Computed effects of mutations in a nanobody against a response regulator receiver domain

The site on this target poses a mixed chemical problem. Its helix residues L18 and M19 and its neighbouring residues F102 and I104 form a greasy patch, yet polar S14 and H15 lie alongside, Y21 offers both a ring and a hydroxyl, and the P101–S103 loop borders the whole. A binder has to cover the greasy part without neglecting the polar groups. The target is a response regulator receiver domain from Bacillaceae. Every structure and every binding effect described here is computed; none has been measured.

Target sequence: MNSLTVALIEDEPSHATLMDYHLKQIGVTVHLYTSGQAYLQEMDTFSNQLVIISDQIYAEQITDFVSELEKRSSVPMLIMTTGRQERVQTTTITIEYLHKPFSIHKFRQSVSAFLDDTLITI

The binder is a nanobody, numbered sequentially along the chain shown. Most of its modelled contacts come from CDR3, with I33 in CDR1, P52 in CDR2 and the framework residues F37 and W115 adding more. This design is the first template; a variant replaces it only when predicted to bind better.

Starting binder sequence: EVQLVESGGGLVQPGGSLRLSCAASGVTTSDYIMGWFRQAPGKGREFVATHPTDDVDGRTNYADSVKGRFTISRDNAGNSVYLQMNSLRAEDTAVYYCLFIDLEFVEDFDYDHYWGQGTQVTVSS

In silico complex, binder last:
Amino acid sequence: MNSLTVALIEDEPSHATLMDYHLKQIGVTVHLYTSGQAYLQEMDTFSNQLVIISDQIYAEQITDFVSELEKRSSVPMLIMTTGRQERVQTTTITIEYLHKPFSIHKFRQSVSAFLDDTLITI
Amino acid sequence: EVQLVESGGGLVQPGGSLRLSCAASGVTTSDYIMGWFRQAPGKGREFVATHPTDDVDGRTNYADSVKGRFTISRDNAGNSVYLQMNSLRAEDTAVYYCLFIDLEFVEDFDYDHYWGQGTQVTVSS
Repeated sequence: MNSLTVALIEDEPSHATLMDYHLKQIGVTVHLYTSGQAYLQEMDTFSNQLVIISDQIYAEQITDFVSELEKRSSVPMLIMTTGRQERVQTTTITIEYLHKPFSIHKFRQSVSAFLDDTLITI
Repeated sequence: EVQLVESGGGLVQPGGSLRLSCAASGVTTSDYIMGWFRQAPGKGREFVATHPTDDVDGRTNYADSVKGRFTISRDNAGNSVYLQMNSLRAEDTAVYYCLFIDLEFVEDFDYDHYWGQGTQVTVSS
């Protein structure tokens, strides 16, 4: 019954289009934001169950974004990373990393794992 | 290398219609997305509509701001997409860009994508 809602933070239109296409194939509702700041400004409008962001686009901002987000939310995050930057420090937000390079199948699988956690609690 | 040529832009009065075309050449894959984005002065590119290839069915997607007014379509044999724009409004004024995304062998979103040069649509009294 429940349509799961994902916030996708991506400012490159072709990347957003590709990710949106594949997320919709697994049945989630997608809300696109062009920056972490845009998400922070509008996050109370929707009840997102997952935040997806690429650290390559926001490398210098990701630590600040998570620091601001954890003041207001415990929504889990999936960070797509090359694996060469510092891990983000937090005690209140579950963060999973998807290390590049990865297949579309691996991407779908990683997102679906957060959906399966919902089934476990029911 | 894929090249995209947009056409069909122009000046039109509010309530009018235009039909945009985008022809792709150099396509070597049968699995791709084509679509339309637009950019008004001083703003980023905004999603308008997409039409992926699908050997089962084709699924279209539209921005909320254009649903019911714009229709994206593809020709049966070619690598062309069209955007029929009806009931045009002043806020539809923008440069419209065609996007092509190669879906073959996509890994880590390291995929080929291509933009056209854009075609101007101006909606003014």

Variant 1. The mutations are T53I and R59N in CDR2 and F109V and Y111F in CDR3. With them, the binder is predicted to bind the target less tightly than the template. In the template, T53 and R59 have no lasting contact, F109 lies against target L18, M19, F102 and F107, and Y111 hydrogen-bonds to target S14 and to the backbone of S14 and H15. The variant's pose is too uncertain for its new contacts to be read. Phenylalanine lacks the hydroxyl of Y111, which may contribute, but the four mutations are not separated. The template is unchanged.

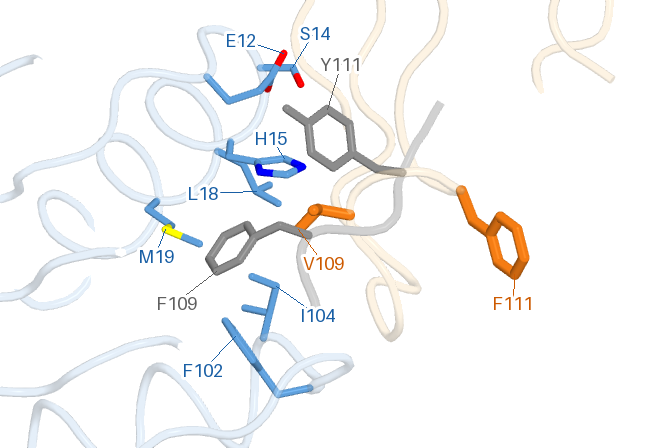
Close-up of F109V and Y111F, with the old side chains gray, the new ones orange and target residues E12, S14, H15, L18, M19, F102 and I104 blue. Here and below, any dashes link polar atoms that lie close in one sampled model; the discussion ignores those that don't recur across predictions.

Variant 2. The mutations are V106D and D108Y, both in CDR3. This form of the binder is predicted to grip the target more tightly than the template. Residue 106 rests against target I104 both before and after. D108 sits against target P101 and shares a backbone hydrogen bond with F102; Y108 keeps that bond and places its side chain against F102. An aromatic ring probably suits F102 better than a charged group does, though V106D may also contribute. Both mutations enter the template.

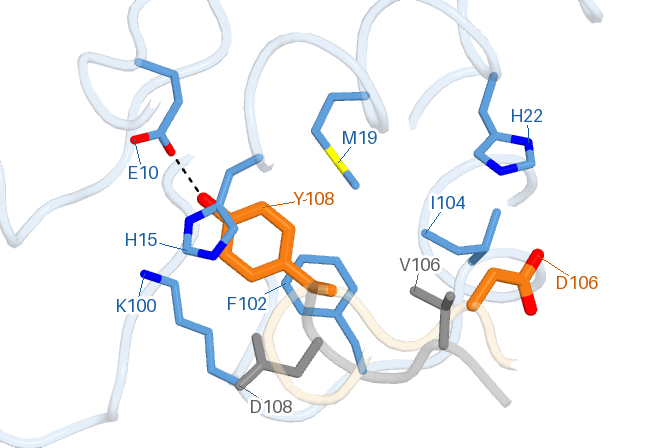
Close-up of D108Y and V106D, with target residues E10, H15, M19, H22, K100, F102 and I104.

Variant 3. The mutations are D31K in CDR1, P52I in CDR2, and E107D and F109L in CDR3. Predicted binding by this variant surpasses that of the template. K31 gives up a slight contact with target Y21, while I52 stays against Y21 as P52 did. E107 leaves S103, and D107 only grazes L18, F102 and I104. F109, which had merely brushed H15, becomes a leucine resting on P101. Elsewhere, D54 gains a hydrogen bond to Y21, and D106 gains two to the backbone of I104 and H105; N61 loses its bonds to D20 and K24, and Y111 its bond to S14. The new hydrogen bonds may outweigh the lost ones, but no single mutation can be credited. All four are carried forward.

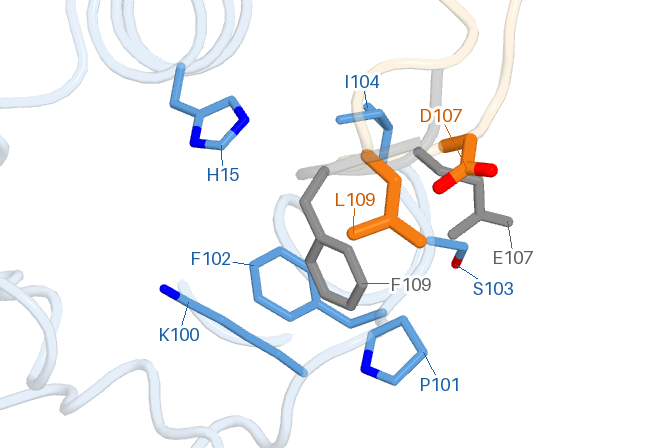
Close-up of F109L and E107D, with target residues H15, K100, P101, F102, S103 and I104.

Variant 4. The mutation is D112L, in CDR3. It likely makes a tighter binder than the template, according to the prediction. D112 scarcely meets target L18, whereas L112 lies against both L18 and I104. D107 also gains a backbone hydrogen bond with I104, and Y108 moves from H15, where it loses a hydrogen bond, to P101 and S103. D106 loses its bond to the I104 backbone. An apolar leucine probably suits these two greasy residues better than a charged aspartate. L112 joins the template.

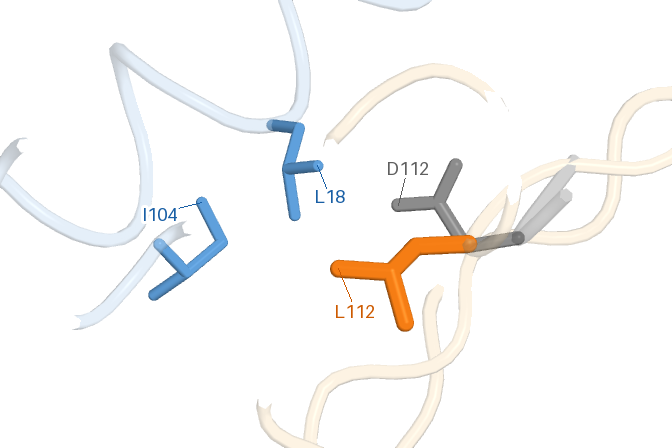
Close-up of D112L, with target residues L18 and I104.

Variant 5. The mutations are D57G in CDR2 and H113L in CDR3. The predicted binding call against the target is a gain over the template. Residue 57 has no lasting target contact in either form. H113 both touches and hydrogen-bonds to target S14; L113 keeps the touch without the bond. D54 settles more closely against Y21, while W115 leaves P13. These contacts do not clearly explain the gain, and the two mutations are not separated. Both are carried forward.

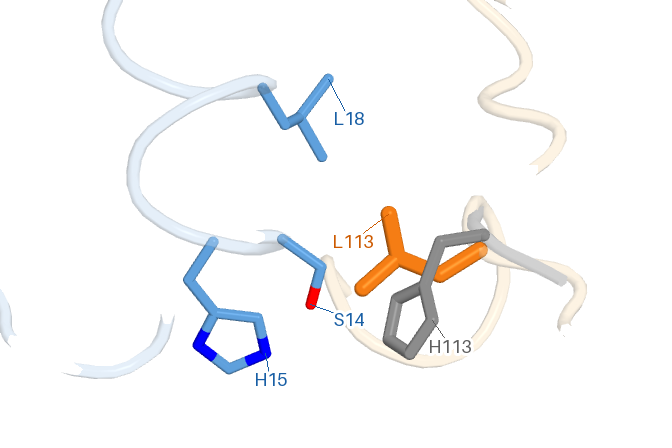
Close-up of H113L, with target residues S14, H15 and L18.

Variant 6. The mutations are R59T in CDR2 and L113M in CDR3. With them, the binder is predicted to bind about as tightly as the template. R59 had only grazed target Y21, and T59 has no lasting contact. M113 reaches H15 and L18 as well as S14, and D106 gains a hydrogen bond to the I104 backbone. Against this, D54 loses its packing on Y21, and L112 loses both L18 and I104. Gains and losses may simply offset each other. The template stays.

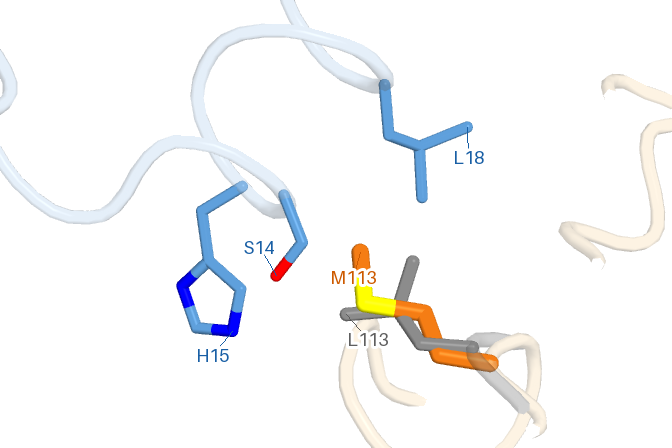
Close-up of L113M, with target residues S14, H15 and L18.

Variant 7. The mutation is L113N, in CDR3. This form of the binder is predicted to grip the target less tightly than the template. N113 stays beside target S14 and adds a hydrogen bond to it, and W115 returns to P13, but L112 loses I104. The extra polar bond evidently does not pay for the change in the model; the loss of apolar surface is a possible reason. The template stays.

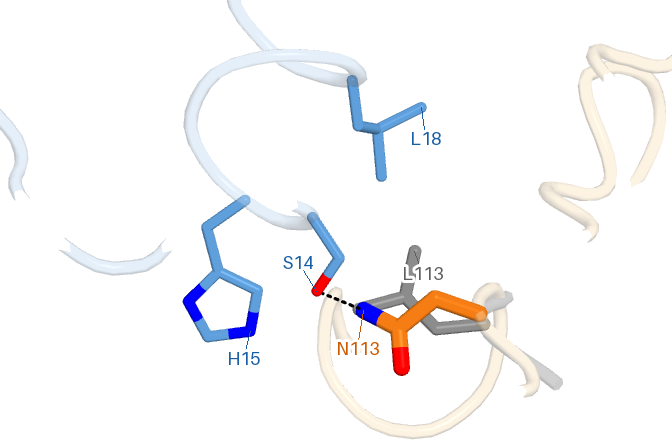
Close-up of L113N, with target residues S14, H15 and L18.

Variant 8. The mutations are L103R and L112K, both in CDR3. Predicted binding by this variant trails that of the template by a wide margin. In the template, L103 lies against target Y21, and L112 against L18 and I104. The variant has no reliable pose, so its contacts cannot be compared. Putting positive charges in place of two apolar side chains is a likely cause, though the mutations are not separated. The template stays.

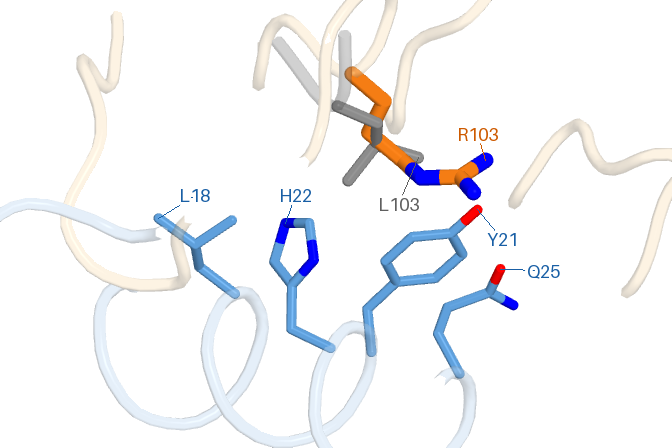
Close-up of L103R, with the variant laid onto the earlier design's pose and target residues L18, Y21, H22 and Q25 drawn.

Variant 9. The mutations are L103V and Y108W, both in CDR3. Together they likely make the binder neither tighter nor looser than the template, as predicted. V103 keeps the contact with target Y21. W108 holds P101 and F102 but exchanges S103 for K100. I33 also reaches T17, and D106 bonds to the I104 backbone. Each replacement keeps the character of the original, apolar at 103 and aromatic at 108, which may be why little changes. The template stays.

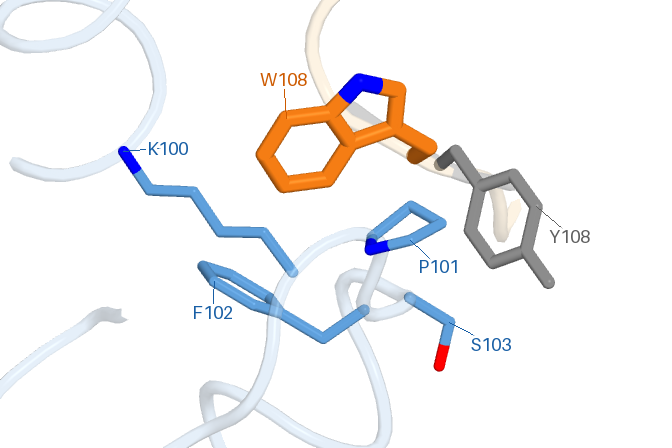
Close-up of Y108W, with target residues K100, P101, F102 and S103.

Variant 10. The mutations are T53R in CDR2 and L109G in CDR3. The predicted binding call against the target is a loss relative to the template. Residue 53 has no lasting contact in either form. L109 covers target L18, M19, F102 and I104, and G109 covers none of them. D107 loses its backbone bond with I104, and Y108 shifts from P101 and S103 towards H15 and L18, while I33 gains T17. Glycine has no side chain to cover the greasy patch, a probable reason, though T53R is not excluded. The template stays.

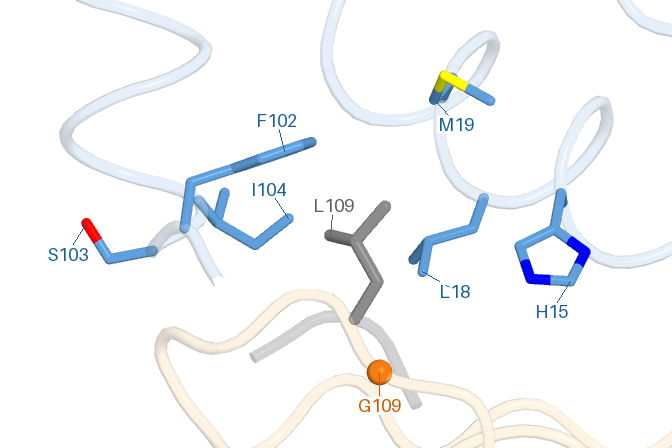
Close-up of L109G, with target residues H15, L18, M19, F102, S103 and I104.

Variant 11. The mutations are I101N and D110S, both in CDR3. With them, the binder is predicted to bind the target far less tightly than the template. I101 rests on target T17 and L18; N101 keeps only L18. D110 hydrogen-bonds to H15, which S110 just brushes. L112 loses L18 and I104, although D106 gains a bond to the I104 backbone. A polar asparagine is probably a poorer partner for L18, but the share of each mutation is unknown. The template stays.

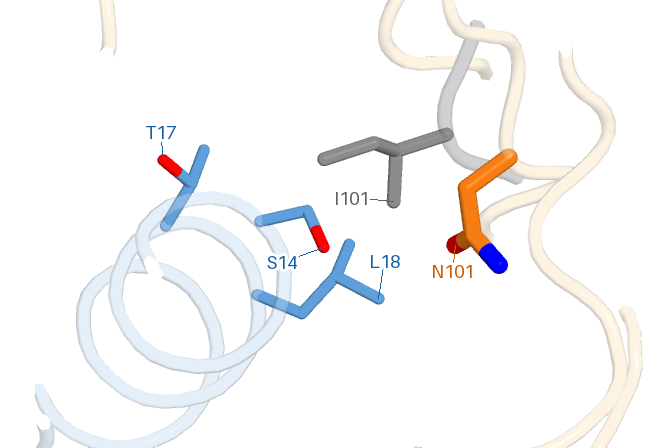
Close-up of I101N, with target residues S14, T17 and L18.

Variant 12. The mutation is L112Y, in CDR3. This form of the binder is predicted to grip the target less tightly than the template. L112 lies against target L18 and I104, but Y112 keeps no lasting contact, and I33 gains only T17. The larger tyrosine may not fit where leucine does. The template stays.

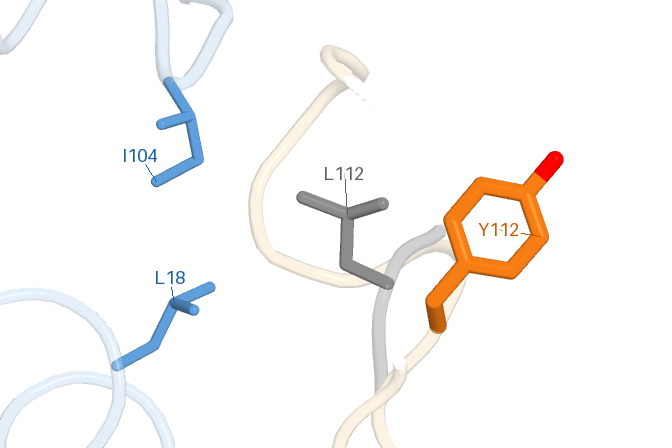
Close-up of L112Y, with target residues L18 and I104.

Variant 13. The mutation is L109Q, in CDR3. Predicted binding by this variant trails that of the template. Q109 gives up target L18, M19, F102 and I104 for a glancing touch on P101. Y108 loses P101 and S103. D107's backbone bond with I104 disappears, while D106 gains bonds to I104 through both backbone and side chain, and I33 gains T17. Glutamine's polar end is probably ill suited to the greasy patch. The template stays.

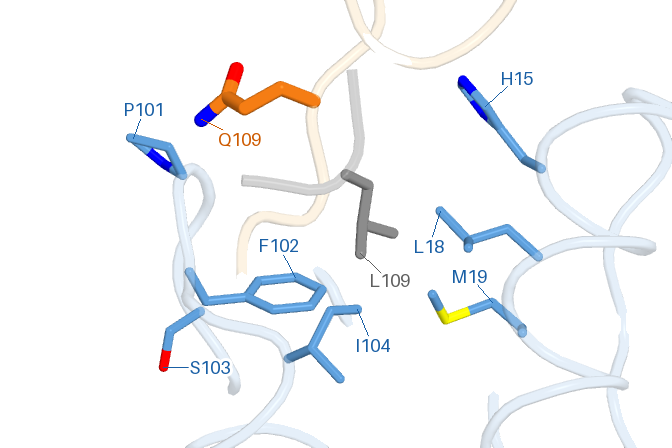
Close-up of L109Q, with target residues H15, L18, M19, P101, F102, S103 and I104.

Variant 14. The mutations are I101S and L103M, both in CDR3. Together they likely make a much looser binder than the template, according to the prediction. S101 loses target T17 and only skims L18, whereas M103 keeps Y21 and adds L18. D54 loses its contacts with Y21, and L99 leaves S14; D106 gains a bond to the I104 backbone. The small, polar serine is the likelier culprit, but it was not tested alone. The template stays.

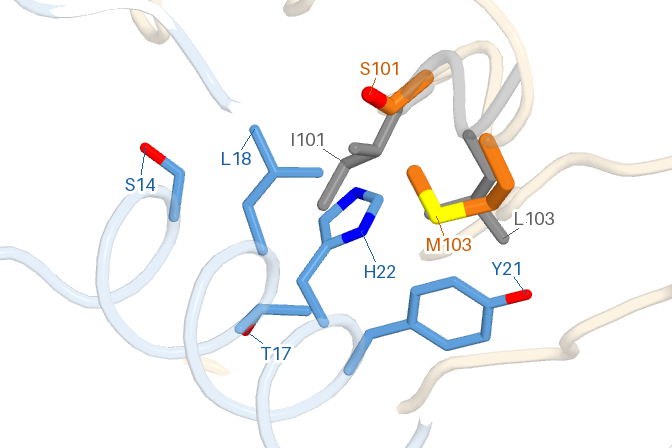
Close-up of L103M and I101S, with target residues S14, T17, L18, Y21 and H22.

Variant 15. The mutation is I52Y, in CDR2. The predicted binding call against the target is no change from the template. Y52 stays against target Y21, as I52 did. V56 joins it there, while D54 loses both its hydrogen bond and its packing on Y21. The new contact may make up for the lost ones. The template stays.

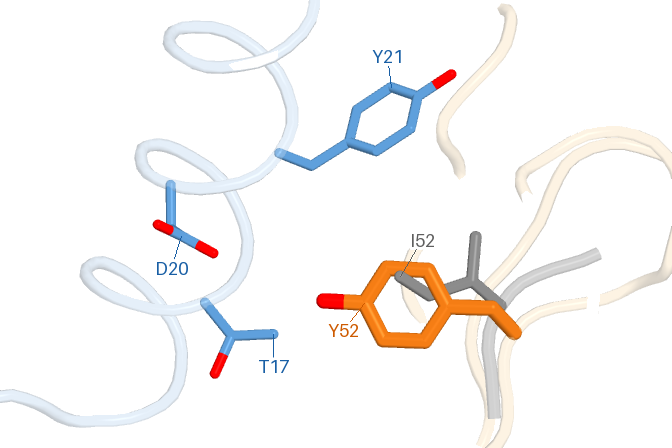
Close-up of I52Y, with target residues T17, D20 and Y21.

Variant 16. The mutations are D54I in CDR2 and L99N in CDR3. With them, the binder is predicted to bind the target far less tightly than the template. D54 hydrogen-bonds to target Y21 and rests against it; I54 only grazes it. L99 sits on S14, which N99 hardly meets. Isoleucine's side chain cannot form the lost hydrogen bond, a plausible part of the cost, but the two mutations are not separated. The template stays.

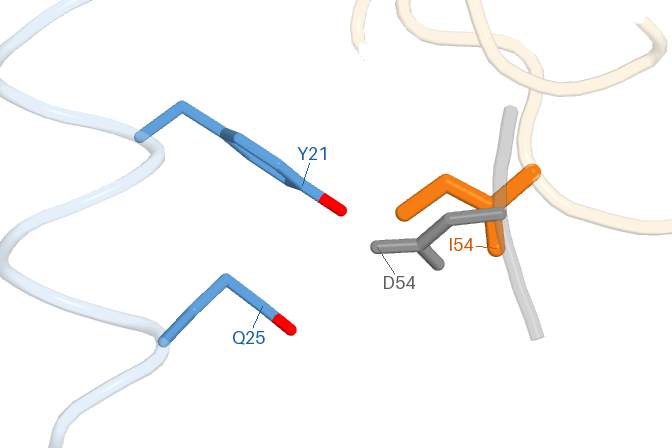
Close-up of D54I, with target residues Y21 and Q25.

Variant 17. The mutations are Y108T and L109R, both in CDR3. This form of the binder is predicted to grip the target far less tightly than the template. Y108 covers target P101, F102 and S103, while T108 has no lasting contact. R109 only skims S103 and I104. The D107 bond with I104, the D110 bond with H15 and the L112 contact with L18 all go too. Losing an aromatic ring and placing a charge at a greasy patch probably both hurt, in unknown proportion. The template stays.

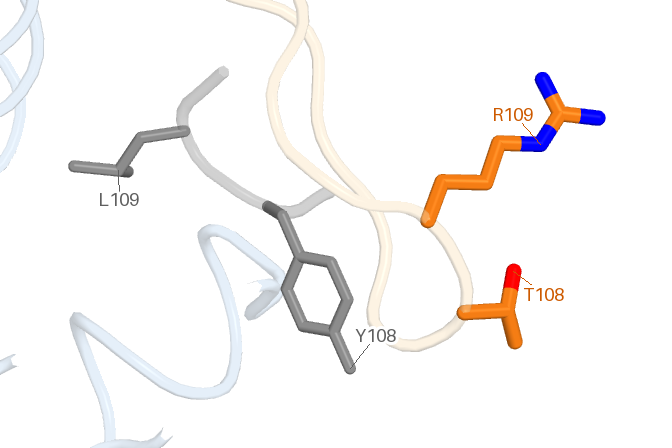
Close-up of L109R and Y108T, with the old binder laid onto the new pose and no target residue close enough to be drawn.

Variant 18. The mutation is D110G, in CDR3. Predicted binding by this variant trails that of the template. D110 hydrogen-bonds to target H15; G110 has no lasting contact, and a new bond from D106 to the I104 backbone does not make up for it. Glycine has no side chain with which to replace the lost bond, a likely reason. The template stays.

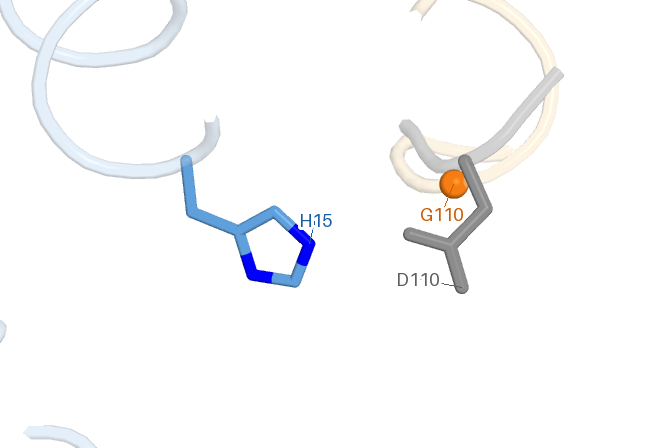
Close-up of D110G, with target residue H15.

The best design overall is therefore variant 5, which carries D31K, P52I, D57G, V106D, E107D, D108Y, F109L, D112L and H113L. It is predicted to bind far better than the starting binder, and its modelled interface is confident.

Final binder sequence: EVQLVESGGGLVQPGGSLRLSCAASGVTTSKYIMGWFRQAPGKGREFVATHITDDVGGRTNYADSVKGRFTISRDNAGNSVYLQMNSLRAEDTAVYYCLFIDLEFDDYLDYLLYWGQGTQVTVSS

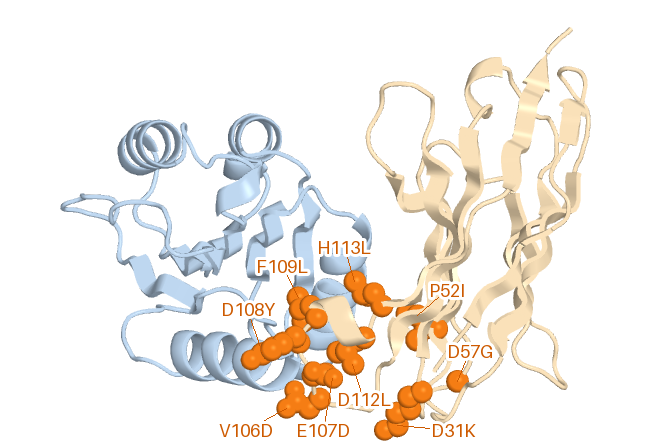
The whole final complex, with the target pale blue, the binder pale orange and the side chains that differ from the start shown as orange spheres.

What this target wants from a binder, as far as the predictions show, is an apolar CDR3 core with a few well-placed polar groups. They favor leucine at 109, over L18, M19, F102 and I104, and at 112, over L18 and I104. Glutamine at 109 and tyrosine at 112 each lose predicted affinity alone, and charged replacements appear only in variants that fare far worse. Position 108 seems to want an aromatic side chain against P101 and F102, with tyrosine and tryptophan both tolerated. Position 103 accepts leucine or valine beside Y21, and position 52 accepts isoleucine or tyrosine there. At 113, leucine or methionine is favored over asparagine. Apolar residues at 99 and 101 look important, though their polar replacements were tried only in pairs. Among the polar groups, D110 is supported by its own test as a partner for H15, while D54, facing Y21, has only paired evidence. D106 and D107 bond to the I104–H105 stretch in the final model, but neither was isolated. The predictions advise against polar or charged side chains over the greasy patch, and against glycine where a side chain makes the contact.